The nanobody covered a patch of beta strands and adjoining loops on a KfrB domain-containing protein from Nitrosospira. This surface mixed lysines and an arginine with aliphatic side chains, polar amides and exposed backbone. All structures and binding effects described here were predicted by computation, and none was measured at the bench.

Target sequence: MSQDTAPKKQRILVMNGQRLIQTDEDGKWVTQKVGKAGSLKPGIYAAYMATDADKALQHTGIVFHIDERYVYLQEPHGNTRHPLKAFDAVPENGKTICITYEAGRALTTAVVLSPTHKLTR

Starting nanobody: QVQLQESGGGLVQPGGSLRLSCAASGFTFSDEYMNWVRQAPEKGLEWVSAISDSGSSTYYKDSVKGRFTVSRDNAKNTLYLQMNSLKPEDAAQYYCAKNNGRTDNLDDYRGQGTQVTVSS

Predicted structure:
């Protein structure tokens, strides 16, 4: 159940062109950093709900957060997290990308692959 | 090369004031949100304050709201933190911070810091 560390829940709040990186501290969202939203739409991006990406699948979505361990992708079915160490080039927040895995490496392209992914626009 | 240099720390009595400065070079300062962080002995880095690229929006940790004021002068590439009503718990090494552009890590670029000591 518990990892060797118990990292605090993180979320990204995007509003008015700003990104607030927040952690849950005893039931209260505490800002840890503020930066530009870039092209991310306003909203709450729940990094803490992201699941480990299934590396057998193709993942298409928008990058909304990158921490020391993961790249976080918002996909139509939910948020996924992708090991940062698997990328040769770190993706950019706000980009819509397609991630596939080959021999443990994360391969990316900057595309919208399907008409059914219109929510990423 | 990104360079950040903090200054203005020192020894102050409880209730006193200090003004910290952060001189920035090696990047377009006016395009960047800036953050102040601090580190006390036996503690990790703690976020204190942030300011938008234009200076129009400011953000503060709850425990410093009303006492600290962040500001910037984009013509001088300088970030400031005015600290009033200082408490012993504010004693720390203070750093200004810029994103490395790759991750959301608060401490990717920071200077050597400046020490704030509050005598009790």
């Amino acid at each position: 159940m518990s990892q060797d560390t118990a990292p605090k829940k993180q979320r990204i709040l995007v509003m008015n062109g700003q990104r607030l990186i927040q952690t849950d501290e005893d039931g209260k969202w505490v800002t840890q950093k503020v930066g530009k939203a870039g092209s991310l739409k306003p909203g709450i991006y729940a990094a803490y709900m992201a699941t480990d990406a299934d590396k057998a699948l193709q993942h298409t979505g928008i990058v909304f957060h990158i921490d020391e361990r993961y790249v976080y992708l918002q996909e139509p079915h939910g948020n996924t997290r992708h090991p940062l160490k698997a990328f040769d080039a770190v993706p950019e927040n706000g980009k819509t990308i397609c991630i596939t895995y080959e021999a443990g490496r994360a391969l990316t392209t900057a595309v919208v692959l399907s008409p059914t992914h219109k929510l990423t626009r | 090369q990104v360079q950040l240099q903090e200054s203005g720390g020192g020894l102050v009595q409880p209730g006193g004031s200090l003004r910290l400065s952060c001189a920035a070079s090696g990047f377009t300062f006016s395009d960047e949100y800036m953050n102040w962080v601090r580190q006390a002995p036996e503690k990790g880095l703690e976020w204190v304050s942030a300011i938008s690229d234009s200076g129009s929006s400011t953000y503060y940790k709850d425990s410093v709201k009303g006492r600290f004021t962040v500001s910037r002068d984009n013509a001088k590439n300088t970030l400031y933190l005015q600290m009033n009503s200082l408490k012993p718990e504010d004693a720390a090494q203070y750093y200004c911070a810029k994103n490395n552009g790759r991750t959301d890590n608060l401490d990717d670029y920071r200077g050597q810091g400046t020490q704030v000591t509050v005598s009790s």

Residues were numbered sequentially along each chain, without an antibody scheme. At the start, binder Y33, A50 and Y59 gathered around target V34, and framework W47 lay against target T31 and Q32. Binder D53 and D62 paired with target K36 and K28. In CDR3, D104 formed a salt bridge with target R19, while several nearby residues met target K33.

The first design carried T103H, and its predicted binding strength seemed level with that of the starting nanobody. In CDR3, the threonine had rested on target I66, whereas the histidine rested on target L84. One packing contact apparently stood in for another, and T103 was kept.

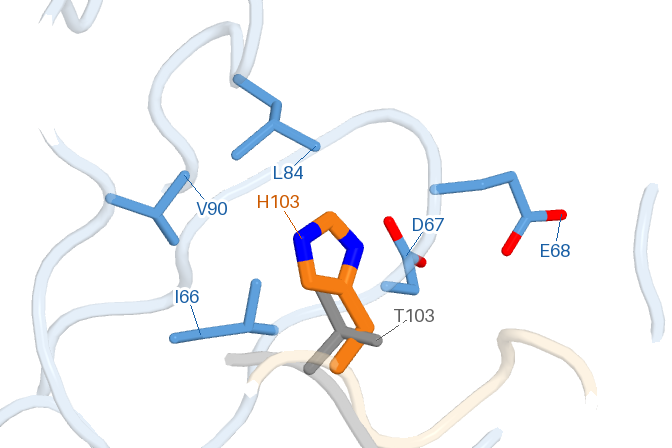
T103H near target I66, L84 and V90, with the old side chain in gray, the new one in orange and target residues in blue. Each close-up shows one of several predicted models, with close polar atoms joined by dashes; the discussion ignores those that don't recur across predictions.

N99E was predicted to come out ahead of the starting design. The CDR3 asparagine had only packed against target K33, while glutamate kept that contact and added a salt bridge to it. Pairing an acid with this basic patch probably helped, and binder W47 and Y59 also gained packing on target V34 and Q18, respectively. This design became the current lead.

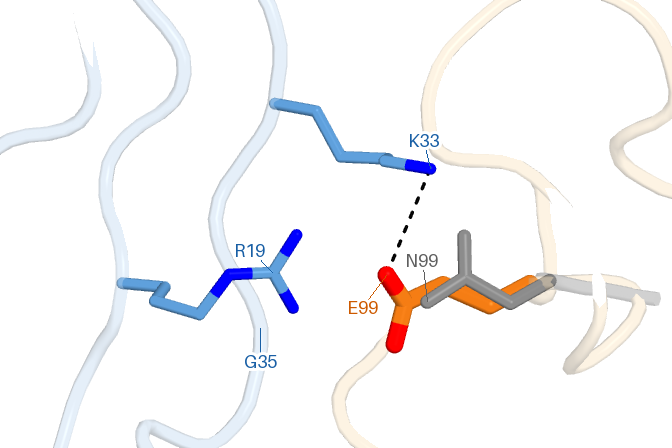
N99E beside target R19, K33 and G35.

The takeaway for L106W was that modelled binding held steady. In the current lead, this CDR3 leucine had no consistent contact with the target. The larger tryptophan reached target K33, but the contact brought no evident benefit, and the lead was unchanged.

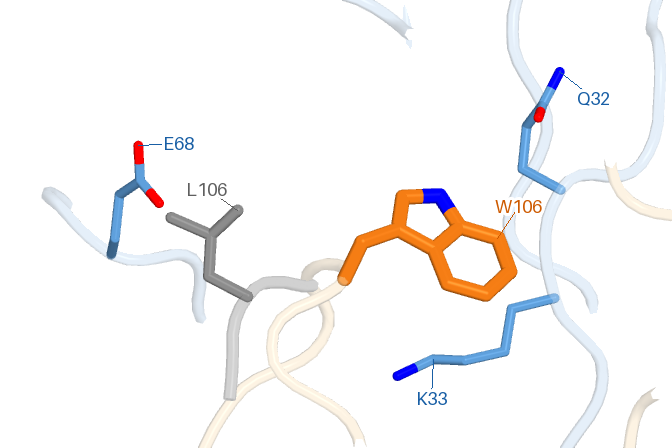
L106W with target Q32, K33 and E68.

A design with Y33A and E99G was built from the current lead, and it was predicted to be much the weaker binder. No reliable bound arrangement emerged. The mutations removed both the CDR1 ring that had lain across target Q18, V34, G35 and K36 and the acid paired with target K33. Their separate costs could not be told apart, and neither was kept.

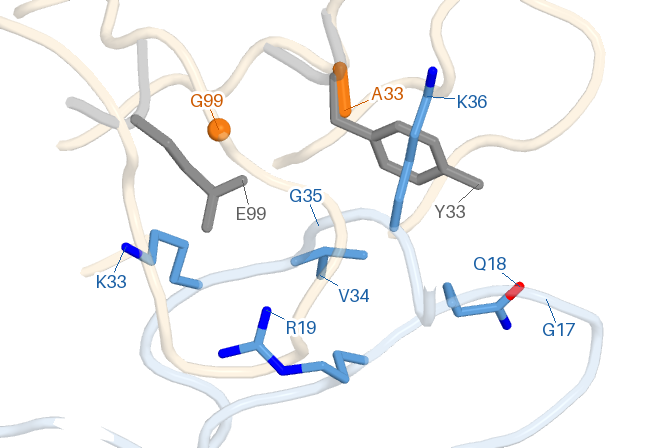
Y33A and E99G laid onto the earlier design's pose, with target Q18, K33, V34 and K36.

The entry for N105S showed a neutral effect on computed binding. The CDR3 asparagine had only grazed target K33, I66, D67 and E68. Serine sat against target E68 and hydrogen-bonded to target K33 through its own backbone, a bond that needs no particular side chain. N105 stayed.

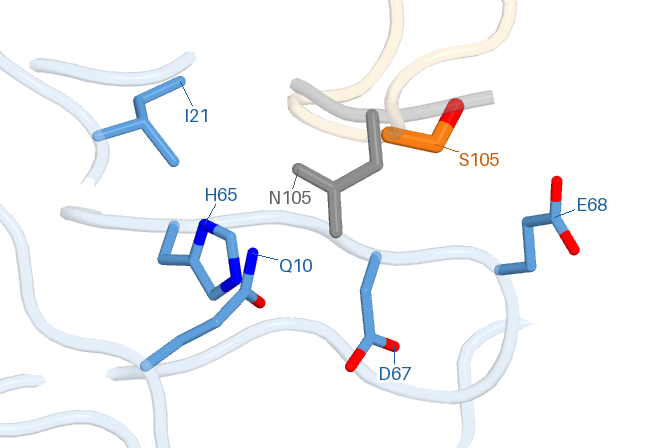
N105S near target H65, D67 and E68.

Y33N with L106W was logged as better than the current lead in predicted binding. Binder N33 traded the tyrosine's broad packing for a hydrogen bond to the backbone of target G35, while W106 just brushed target K33. Binder Y59 gained packing on target L20, and binder N35 lost its packing on target K33. Since L106W alone had been neutral, the gain probably came from Y33N, by itself or together with the tryptophan. A short amide may have suited the exposed strand backbone. Both mutations were carried forward.

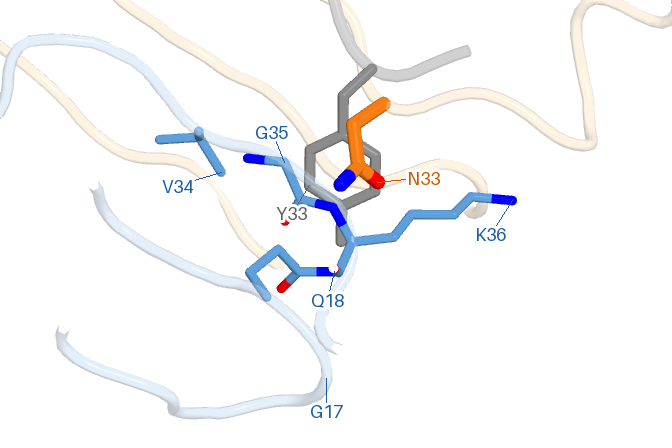
Y33N alongside target Q18, V34, G35 and K36.

Predicted binding strength for D104S seemed lower than for the current lead. The aspartate had paired with target R19, packed against I21 and H65, and hydrogen-bonded to H65, N93 and the I66 backbone. Serine made only a backbone hydrogen bond to target K33. Binder E99 took up a salt bridge to R19, among other shifts, but this apparently could not replace the network around the carboxylate. D104 was retained.

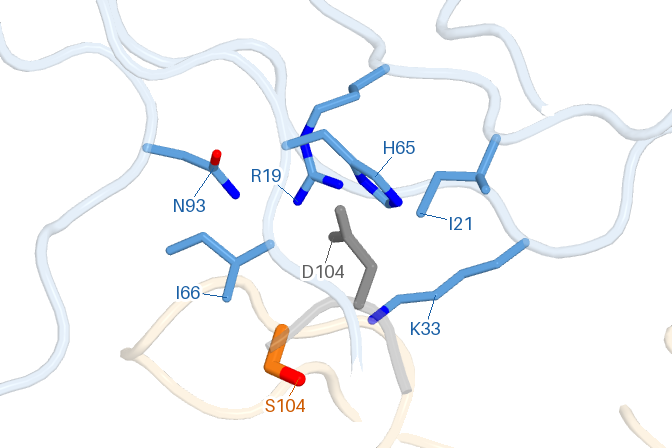
D104S among target R19, I21, H65, I66 and N93.

Y59T was expected to fall behind the current lead. The CDR2 tyrosine had covered target Q18, L20 and V34 and hydrogen-bonded to Q18. Threonine scarcely reached target M15, Q18 and V34, and was probably too short to cover this partly hydrophobic patch. New contacts from binder N33 and S57 did not make up the difference, so Y59 stayed.

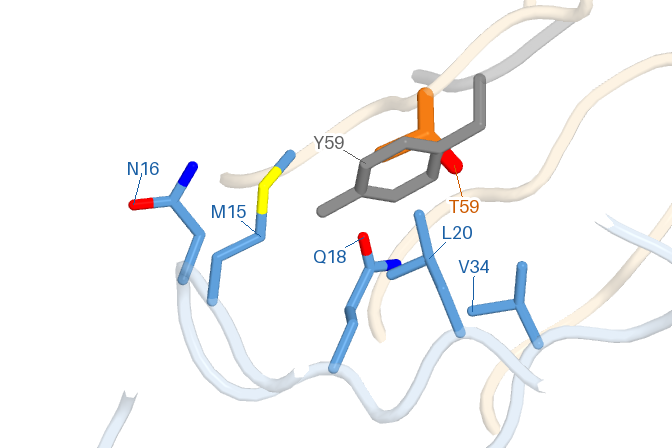
Y59T facing target M15, Q18, L20 and V34.

For D107S, the upshot was little change in predicted binding. Neither residue at this CDR3 position made lasting contact with the target, although neighbouring W106 settled against target K33. The charge appeared dispensable, but removing it offered no advantage and the lead stood.

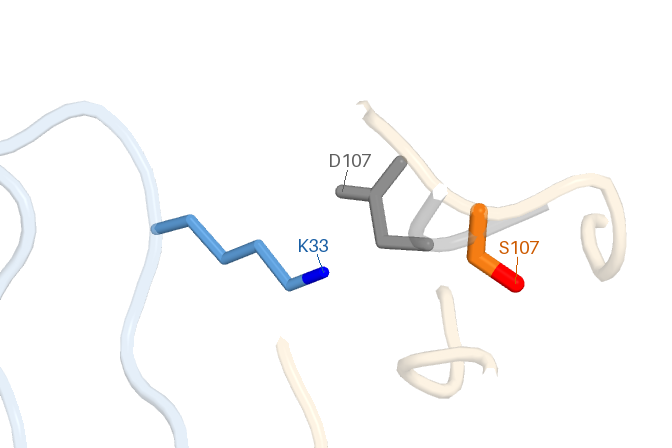
D107S with target K33.

Built from the current lead, the R102Y design was modelled as a far weaker binder and was set aside. The CDR3 arginine had only skimmed target I66, V90 and P91, yet the tyrosine variant could not be placed on the target with confidence. Such light contacts did not explain so large a loss.

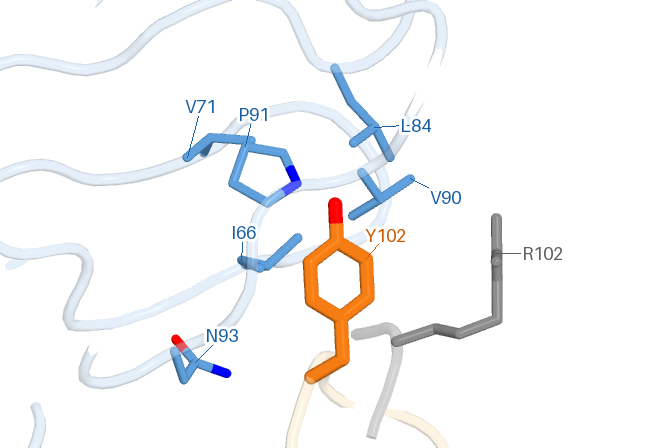
R102Y laid onto the earlier design's pose, near target I66, V90 and P91.

Y59E was entered as strongly unfavorable for predicted binding. The design had no dependable bound structure and was dropped. As with threonine, the ring over target Q18, L20 and V34 was gone. Bringing a charge toward the leucine and valine may have added to the cost, since a carboxylate is hard to strip of water.

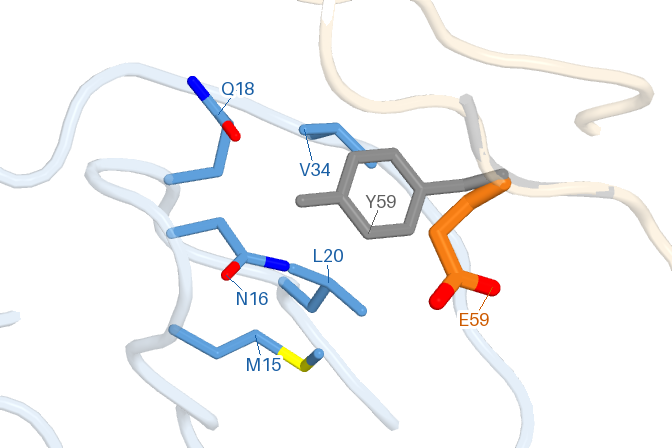
Y59E laid onto the earlier design's pose, with target Q18, L20 and V34.

Against the current lead, D104L was logged as far worse in computed binding. Its position on the target was uncertain, and it was not kept. Leucine resembles aspartate in shape, but its side chain can neither pair with target R19 nor hydrogen-bond to target H65 and N93. Together with D104S, this suggested that the site needed the carboxylate itself.

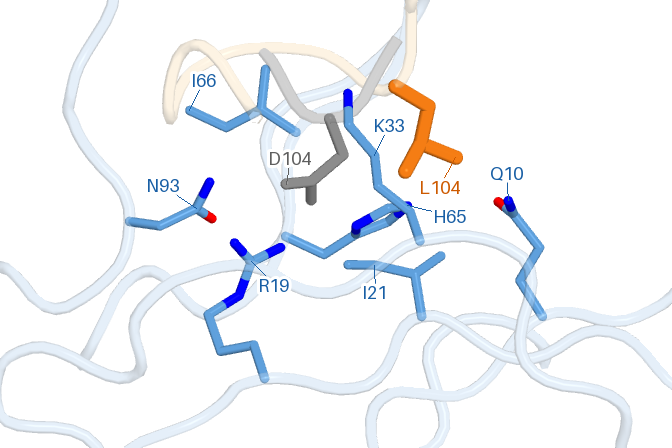
D104L among target R19, I21, H65 and N93.

Modelled binding strength for E99Y seemed far lower than for the current lead, and no convincing complex formed. In this lead, E99 packed against target K33 without its earlier salt bridge, so direct contacts explained little. Losing an acid near target R19 and K33, or crowding the site with a ring, might have been responsible. E99 remained.

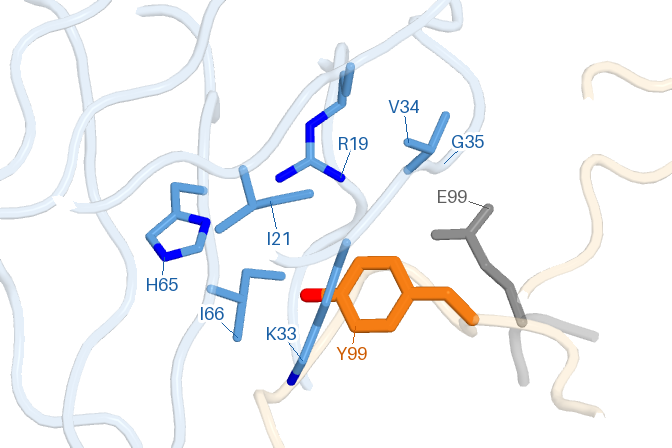
E99Y near target R19, I21, K33 and G35.

N33S with D107Y was expected to come out level with the current lead. Binder S33 hydrogen-bonded to target Q18 and lay against G35, in place of the asparagine's bond to the G35 backbone. Y107 found no stable partner. Binder S52 gained packing on target Q18 and E99 paired with target R19, while Y59 lost its hydrogen bond to Q18. These exchanges may have balanced out, and neither mutation was adopted.

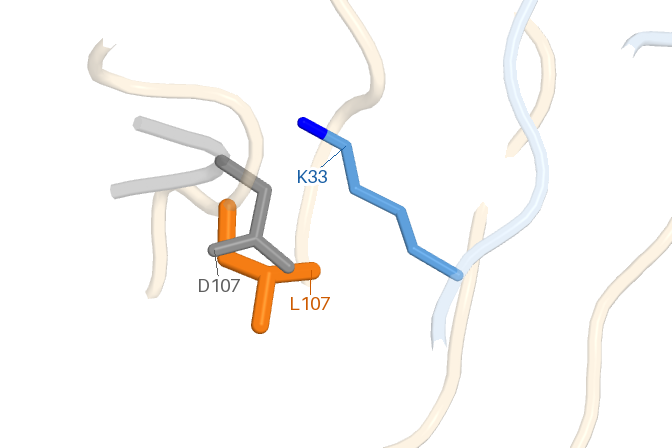
N33S beside target Q18, V34, G35 and K36.

Correction on the order and the last illustration: the N33S with D107Y design came after D107L, described next, and both were compared with the same lead. The takeaway for D107L was a sharp deterioration in predicted binding, with no trustworthy bound arrangement. D107 had made no steady contact, so the interface did not explain the loss. The mutation was dropped.

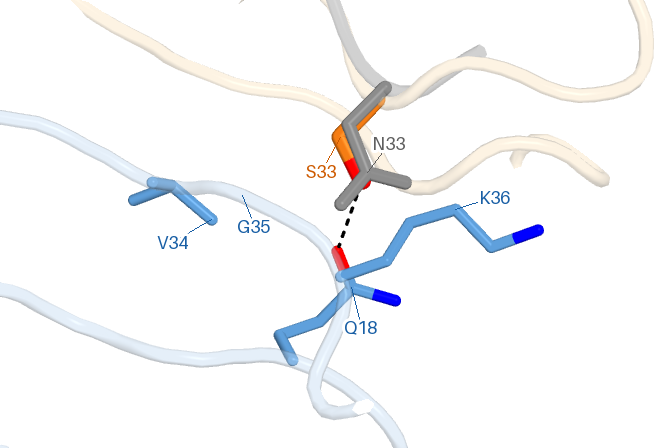
N33S beside target Q18, V34, G35 and K36.

The D31W design, made from the current lead, was predicted to be a much weaker binder. Both residues at this CDR1 position hydrogen-bonded to target K36 through their backbone. Binder N33 gained a hydrogen bond to target Q18, but Y59 lost its own, and W47 lost its packing on target V34. The bulky ring may have shifted the interface, or the acid near K36 may have been missed. D31 was kept.

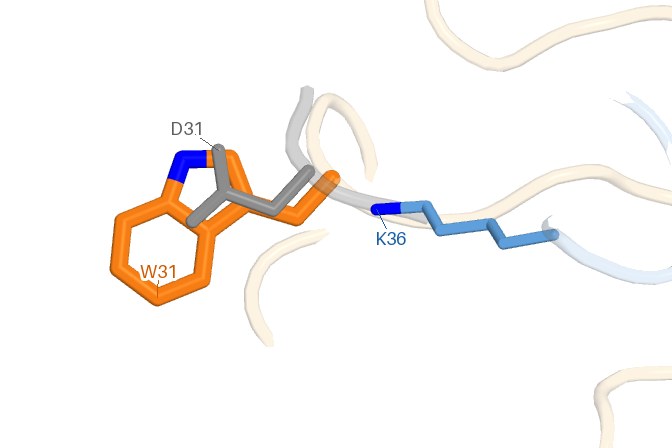
D31W next to target K36.

The entry for G101L was favorable for predicted binding. The CDR3 glycine had made no persistent contact. Leucine packed against target E92, and its backbone hydrogen-bonded to target N93. Binder R102 gained a bond to the backbone of target V90, E99 paired with target R19 and N33 bonded to target Q18, while T103 left target I66. Replacing a flexible glycine plausibly steadied CDR3 against this target loop. The design became the current lead.

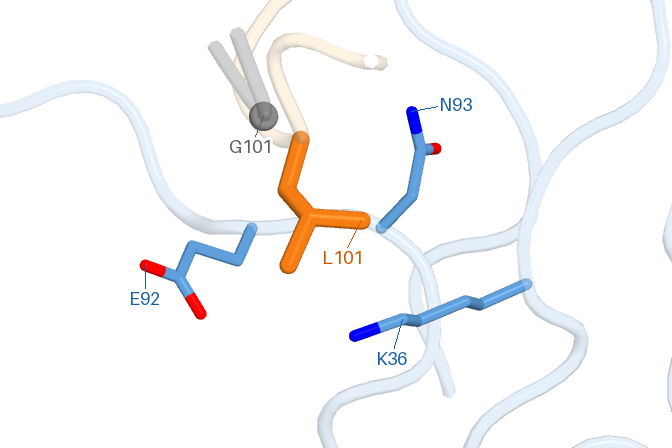
G101L with target K36, E92 and N93.

The reversion E99N was logged as far worse than the current lead in predicted binding, and it gave no reliable placement. Glutamate had been pairing with target R19, resting on G35 and hydrogen-bonding to the K36 backbone. The shorter, neutral asparagine probably lacked the charge and reach for this role, so E99 was retained.

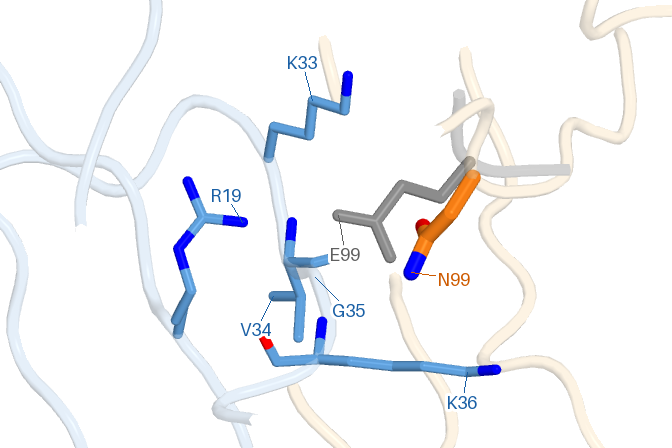
E99N laid onto the earlier design's pose, with target R19, K33, G35 and K36.

The best design overall carried Y33N, N99E, G101L and L106W. It was predicted to bind far better than the starting nanobody, and its interface was modelled with confidence.

Final nanobody: QVQLQESGGGLVQPGGSLRLSCAASGFTFSDENMNWVRQAPEKGLEWVSAISDSGSSTYYKDSVKGRFTVSRDNAKNTLYLQMNSLKPEDAAQYYCAKENLRTDNWDDYRGQGTQVTVSS

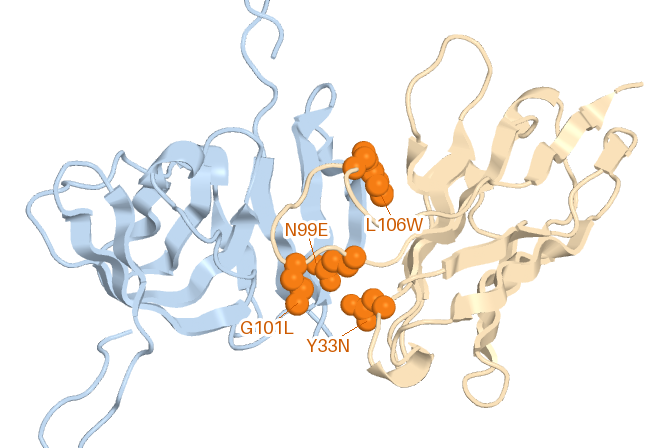
The whole final complex, with the target in pale blue, the binder in pale orange and the side chains that differ from the start as orange spheres.

The predictions favored acidic side chains facing the target's basic strands. Binder E99 and D104 both paired with target R19 in the final model, and every design that replaced either fared worse. Binder E32, D62 and D108 paired with target K36, K28 and K33, though these binder positions were never varied. The patch around target L20 and V34 favored the aromatic Y59 over a short or charged residue, with binder W47 and A50 packing alongside.

Hydrogen bonds to the target's backbone also appeared valuable. The predictions favored a small polar residue at binder position 33 beside target G35, although it was tested only in paired mutations, and leucine over glycine at 101 against target E92 and N93. The single mutations at binder 103, 105 and 106 made little difference. The changes to avoid were removal of the acids at 99 and 104, loss of the ring at 59, and D31W, R102Y and D107L, which showed that a side chain with little direct contact was not always free to change.